The target is a DUF1806 family protein from Bacillaceae.

Target sequence: MKPIQIEKVQEILETFENKDLYFHLETTSGAYAAQDKDKLAVGAYIRNGSIKFTNVKMAGSGPFRVGFKLNEGWMYAEGLTDYQLDDGRLLMAGHDSSGRLAVAVQLSYTPFD

Starting nanobody, numbered sequentially along the chain: QVQLAETGGGLVQPGGARTLSCAASESIDNLKAMGWYRQAPGKPRELVAEISKFDIKRYGDSLKGRFTISRDNAANTVNLQMNNLAPEDTALYYCNAQLTINKMTFDYWGQGTQVTVSS

Here is the predicted structure of the unmutated complex.
């Protein structure tokens, strides 16, 4: 994982525009919420979903947010700090204050295992 | 303006292999992507393979791993290795290049090179 360089990651994201893709979108608040009786441990996950976006915009100065323009709506992820491009797959991730994964977005031309 | 020149087409026997090459008039490092499309008689043009400036590759669904796209920075070409060719691969193969200027993406096309797989 590397720290997000907004201009570079934006350029990578733009190469995926208007393509049929598989994606992961994951969020979790679990670690600290599970330690507090009055808070629910929550997560939301899309794994190996399908996406095609016409526009993409990364914004912020750290942590970053990314928005994907879909045909009938938008997909957003916030709290992003790091990225990795490996085997043609883009991973963007962010961590909570304890260093645990809090948000992840992955894009791929091929299905995830 | 990007000019594209395809080479490597011709007649090949079933089961054979062939490499297509596309030379670009611009440095391939400056293009958003390059790729190959094909059109057989009576069929629409279809994606064969594409490679982005970040070496991210995608392939047409019907190719099942028989084809490999690559960059040759020394030759300033993008190459398509085609293996285990069959009569259904007979088509005119077009090189494509994409250049983004001011957030607008422009496509450039070669004249095409014929690949014919004898039945």
């Amino acid at each position: 994982m590397k720290p997000i360089q907004i201009e570079k990651v934006q350029e990578i994201l733009e190469t995926f525009e208007n393509k049929d893709l598989y994606f992961h979108l994951e969020t979790t608040s679990g670690a600290y919420a599970a330690q507090d009786k009055d808070k629910l441990a929550v997560g939301a996950y899309i794994r190996n979903g399908s996406i095609k976006f016409t526009n993409v915009k990364m914004a912020g100065s750290g942590p970053f947010r990314v928005g994907f323009k879909l045909n009938e709506g938008w997909m957003y992820a916030e709290g992003l700090t790091d990225y990795q491009l490996d085997d043609g797959r883009l991973l963007m991730a962010g961590h909570d204050s304890s260093g645990r994964l809090a948000v992840a977005v992955q894009l791929s031309y091929t299905p995830f295992d | 303006q990007v000019q594209l020149a395809e080479t490597g087409g011709g007649l090949v026997q079933p089961g054979g292999a062939r490499t297509l090459s596309c030379a670009a008039s611009e440095s391939i490092d400056n293009l958003k992507a390059m790729g190959w499309y094909r059109q057989a008689p009576g069929k629409p043009r279809e994606l064969v393979a594409e490679i982005s400036k970040f070496d991210i590759k995608r392939y047409g669904d019907s190719l099942k791993g028989r084809f490999t796209i690559s960059r040759d920075n020394a030759a300033n070409t993008v190459n398509l290795q085609m293996n285990n060719l069959a009569p259904e691969d007979t088509a005119l193969y077009y090189c494509n290049a994409q250049l983004t200027i001011n957030k607008m993406t422009f496509d450039y096309w070669g004249q095409g090179t014929q690949v014919t797989v004898s039945s």

All structures and outcomes here are computational predictions, and none has been confirmed by experiment.

Design 1 makes Glu50→Gly + Phe54→Trp + Lys57→Tyr in the binder's CDR2. Glu50 forms a salt bridge with target Lys19, Phe54 rests on Glu11, Ile12 and Thr15 of a target helix, and Lys57 grazes target Tyr109. The design ranks worse than its parent, the starting nanobody, and cannot be placed reliably on the target. Losing the acid or enlarging the ring could be responsible, but their effects cannot be separated.

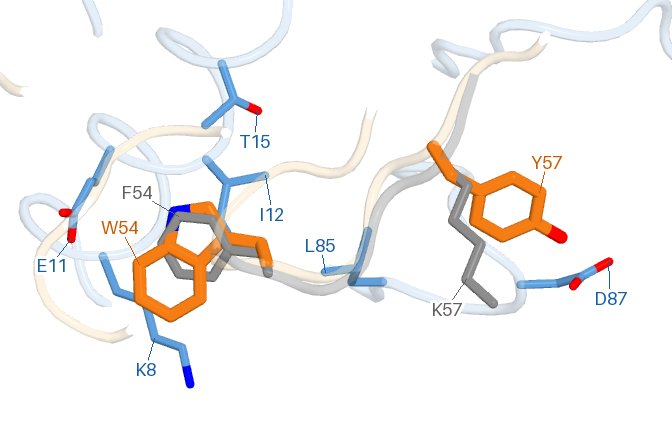
Phe54→Trp and Lys57→Tyr are overlaid on the parent's pose near target Glu11, Ile12 and Thr15, with old side chains gray, new ones orange and target residues blue. Dashes in these pictures mark polar contacts in a single prediction; a bond that most other predictions lack is treated as absent in the text.

Design 2, Ile56→Arg, changes a CDR2 residue nestled against target Phe16, Leu85, Gly88 and Tyr109. The mutation is expected to hurt. No dependable binding geometry emerges, probably because a long, charged side chain suits this largely nonpolar patch poorly.

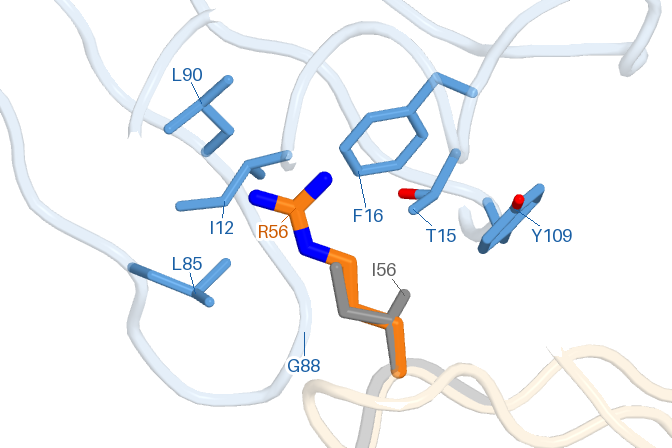
Ile56→Arg is overlaid on the parent's pose beside target Phe16, Leu85, Gly88 and Tyr109.

Design 3 combines Lys32→Asn + Phe54→Tyr + Arg58→Asp. In CDR1, Lys32 hydrogen-bonds to the backbone of target Glu14 and lies against Thr15. Phe54 covers the same helix, while Arg58 touches target Tyr109 and the like-charged Lys19. The combination is predicted to destabilize the complex. An acid near Lys19 might seem attractive, but the binder's placement is too uncertain to show whether they pair.

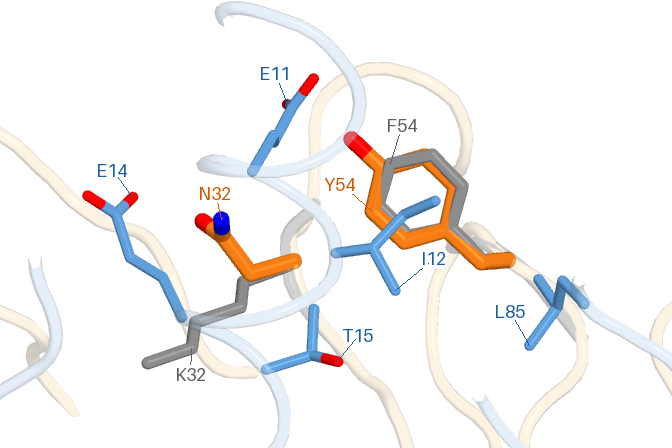
Phe54→Tyr and Lys32→Asn are superimposed on the parent's pose near target Glu11, Ile12, Glu14 and Thr15.

Design 4 isolates Lys32→Asn, replacing the residue that reaches target Glu14 and Thr15. It ranks worse than the parent, with no trustworthy arrangement of the two proteins. Asparagine can donate hydrogen bonds, but it is uncharged and may be too short to reach the helix backbone.

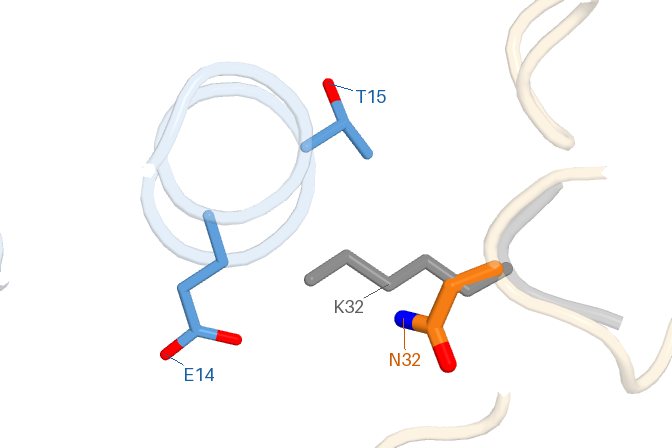
Lys32→Asn is shown with target Glu14 and Thr15.

Design 5, Ile56→Glu, returns to the contact with target Phe16, Leu85, Gly88 and Tyr109. This mutation is expected to hurt, and it leaves the binding mode unresolved. Since either charge is unfavorable here, the likely problem is the cost of removing water from a charged group against a nonpolar surface.

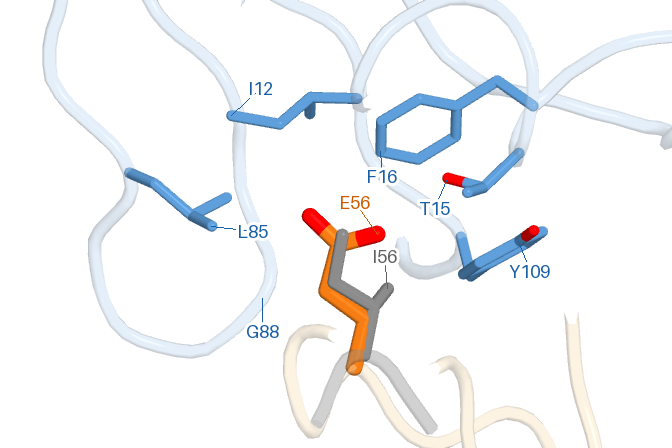
Ile56→Glu is overlaid on the parent's pose among target Phe16, Leu85, Gly88 and Tyr109.

Design 6 makes Arg58→Tyr, where arginine lies against target Lys19 and Tyr109. The ranking is essentially unchanged, so the parent stays. Tyr58 keeps the Tyr109 contact and removes the close pairing of positive charges, but binder Lys32 loses its hold on target Glu14 and Thr15. The gain and the loss may cancel.

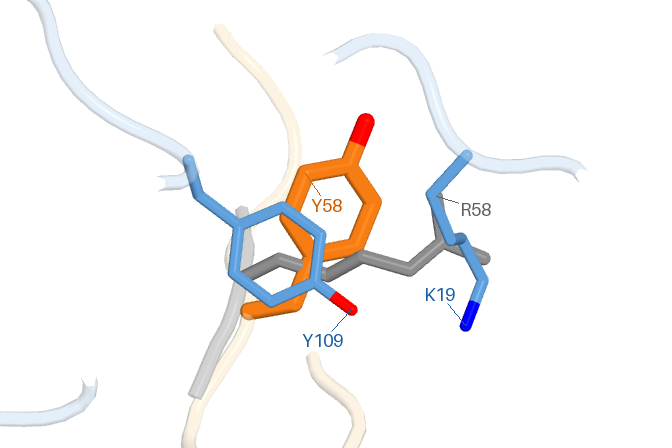
Arg58→Tyr appears beside target Lys19 and Tyr109.

Design 7, Arg58→His, replaces the same neighbor of target Lys19 and Tyr109. It ranks better and becomes the parent. His58 sits against Tyr109, and this time the contacts of binder Lys32 survive. A smaller, mostly neutral ring plausibly relieves the repulsion without disturbing the rest of the interface.

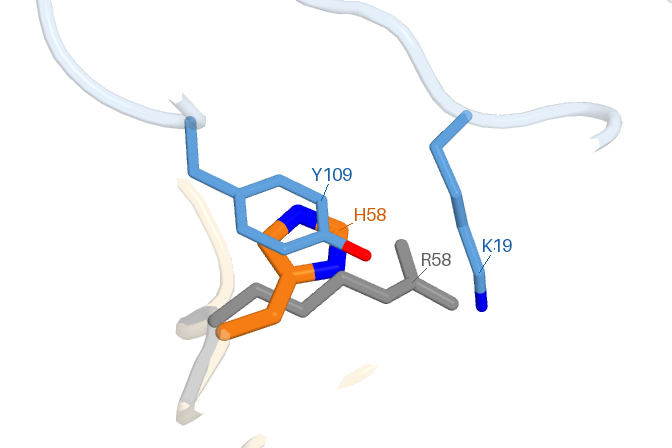
Arg58→His appears beside target Lys19 and Tyr109.

Design 8 applies His58→Asp to that contact with target Tyr109. It is predicted to destabilize the complex severely, and no clear pose remains. Aspartate probably offers too little surface to the tyrosine ring and may be too short to exploit target Lys19. Arginine, tyrosine and histidine all have broad, flat groups that can lie against an aromatic neighbor.

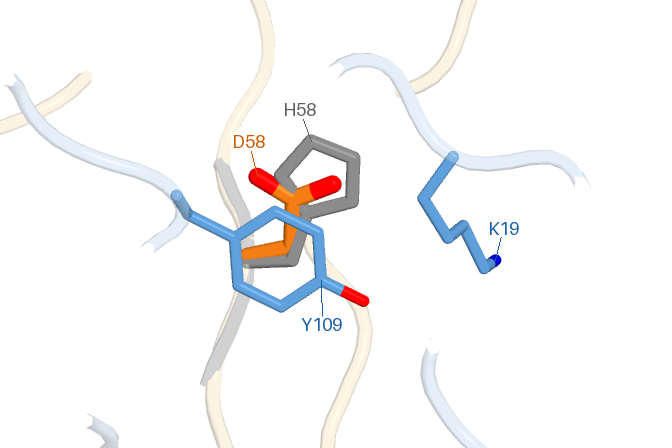
His58→Asp is superimposed on the parent's pose with target Lys19 and Tyr109.

Design 9, Lys57→Gly, removes the side chain of a residue that only brushes target Tyr109. The result ranks worse. Gly57 keeps that marginal contact, while binder His58 now touches target Lys19 and binder Lys53 packs less closely against target Glu11. Glycine's flexibility may let CDR2 shift, which would explain how a peripheral residue affects its neighbors.

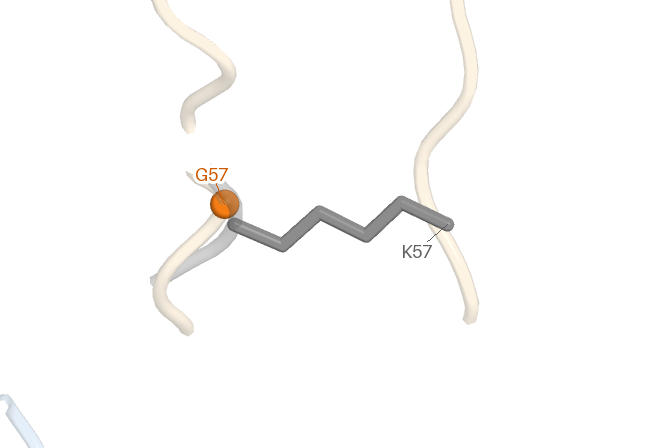
Lys57→Gly is shown with no target residue close enough to draw.

Design 10 makes Phe54→Lys at the ring covering target Glu11, Ile12 and Thr15. It is expected to hurt badly, and the binder's position becomes uncertain. Although lysine could in principle pair with Glu11, a thin, charged chain seems a poor substitute for an aromatic face on this helix.

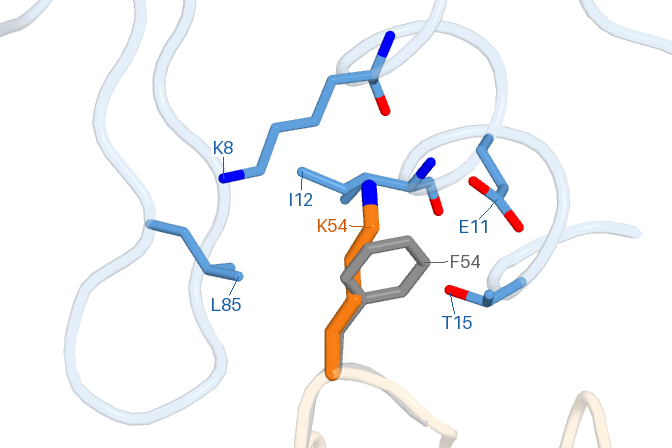
Phe54→Lys is overlaid on the parent's pose near target Lys8, Glu11, Ile12 and Thr15.

Design 11 combines Ser52→Ala + Ile56→Thr + Lys57→Arg. Ser52 touches target Thr15, Ile56 occupies the nonpolar patch around target Phe16, and Lys57 skims target Tyr109. The design ranks far worse and yields no reliable contacts. A polar threonine at position 56 is a reasonable suspect, given the results with charged residues there, but either other mutation could contribute.

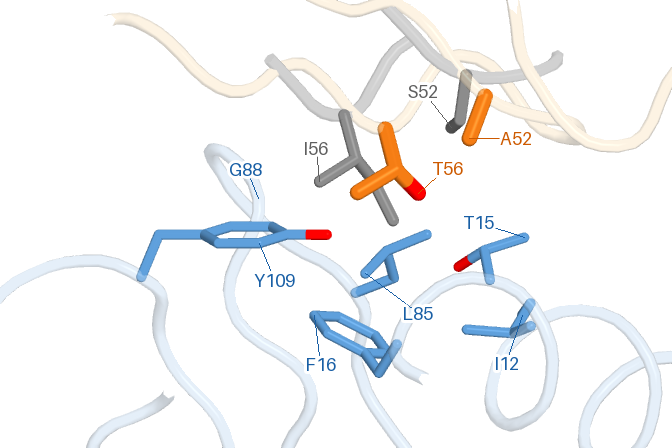
Ile56→Thr and Ser52→Ala are shown with target Thr15, Phe16, Leu85 and Tyr109.

Design 12 carries Phe54→Tyr + Ile56→Val + Lys57→Asp, changing the ring on the target helix, the occupant of the nonpolar patch and the light contact with target Tyr109. The predicted effect is about neutral, and the parent is retained. Tyr54 preserves the ring's contacts and adds a hydrogen bond to target Glu11, Val56 reaches the same patch, and Asp57 stays peripheral. However, binder Lys53 loses its packing and salt bridge with Glu11, so one polar interaction may simply replace another.

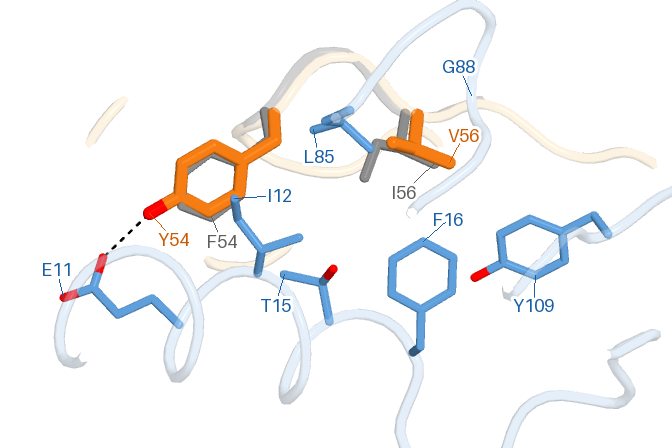
Ile56→Val and Phe54→Tyr are shown with target Glu11, Ile12, Thr15, Phe16, Leu85 and Tyr109.

Design 13 makes Lys53→Arg + Ile56→Val + Lys57→Arg, at the salt bridge to target Glu11, the nonpolar patch and the edge of target Tyr109. Although each exchange is conservative, together they are predicted to destabilize the complex greatly, leaving no well-defined pose. Valine is tolerated in design 12, which points toward the bulkier arginines, though that tolerance may depend on its neighbors.

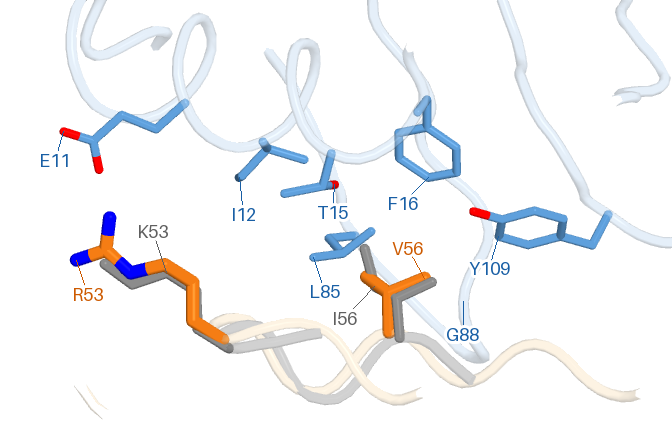
Ile56→Val and Lys53→Arg appear with target Glu11, Phe16, Leu85 and Tyr109.

Design 14, Glu50→Trp, replaces the salt-bridge partner of target Lys19. It ranks far worse, and the binder finds no convincing placement. The mutation removes the charge that complements Lys19 and introduces a large ring that may crowd the interface, so either could account for the result.

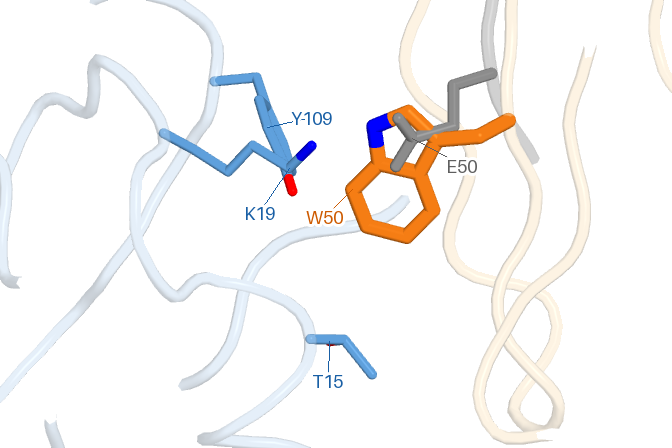
Glu50→Trp is shown near target Thr15, Lys19 and Tyr109.

Design 15 makes Met104→Glu in CDR3, at a residue with no consistent target contact. It ranks far better and becomes the parent, carrying His58 with it. Glu104 has no persistent partner on the target either, so the contacts do not explain the gain. An effect on loop conformation or overall charge is possible but speculative.

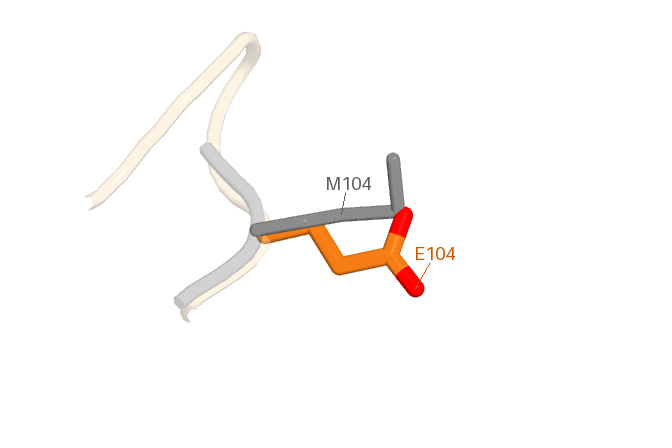
Met104→Glu is shown with no target residue near enough to include.

Design 16 combines Glu50→Asp + His58→Arg + Gln98→Glu. In the parent, Glu50 pairs with target Lys19, His58 leans on target Tyr109, and Gln98 in CDR3 only just reaches Lys19. The combination is expected to help and is carried forward. The shorter Asp50 makes no lasting contact, and Glu98 takes over the salt bridge. Arg58 again lies against Tyr109 and Lys19, with the like charges close together. The nearby acids may offset that repulsion, but no single mutation can be credited.

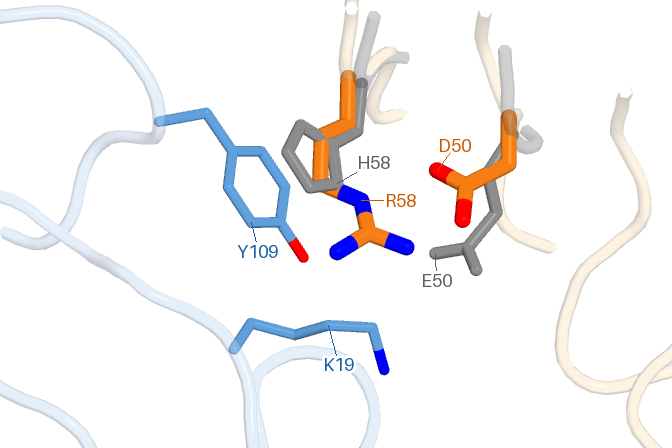
His58→Arg and Glu50→Asp appear with target Lys19 and Tyr109.

Design 16 is the best overall, ranking far better than the starting nanobody and having a confidently predicted interface. Because position 58 returns to arginine, its net mutations are Glu50→Asp + Gln98→Glu + Met104→Glu.

Final sequence: QVQLAETGGGLVQPGGARTLSCAASESIDNLKAMGWYRQAPGKPRELVADISKFDIKRYGDSLKGRFTISRDNAANTVNLQMNNLAPEDTALYYCNAELTINKETFDYWGQGTQVTVSS

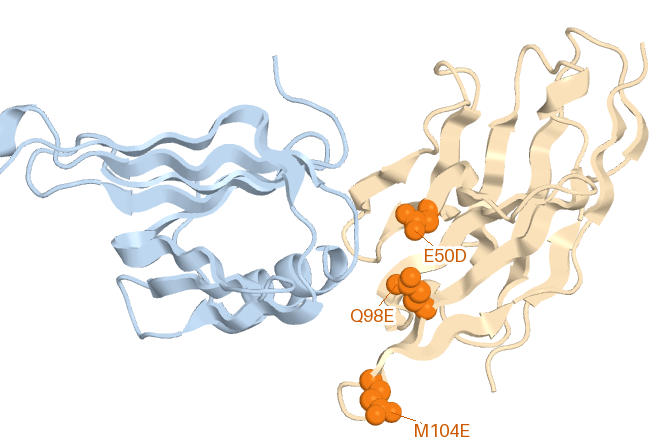
The whole final complex shows the target in pale blue and the binder in pale orange, with side chains that differ from the start as orange spheres.

Against this target, the predictions favor a binder whose CDR2 covers the helix and the adjoining nonpolar patch. Position 54 suits an aromatic ring, such as phenylalanine, over target Glu11, Ile12 and Thr15. Position 56 suits a branched hydrophobic residue, such as isoleucine, against target Phe16, Leu85, Gly88 and Tyr109. Tyr54 and Val56 are tolerated in one combination. Position 58 favors a flat group on target Tyr109, with histidine preferred in the starting background and arginine accommodated alongside Asp50, Glu98 and Glu104.

Around this core, the favored binder keeps Lys32 on the backbone of target Glu14, Ser52 against target Thr15 and Lys53 paired with target Glu11. It also offers target Lys19 a glutamate from position 50 or 98, and carries Glu104, whose large predicted benefit has no evident structural cause. The predictions argue against either charge at binder position 56, lysine at 54, aspartate at 58, asparagine at 32, tryptophan at 50 and glycine at 57.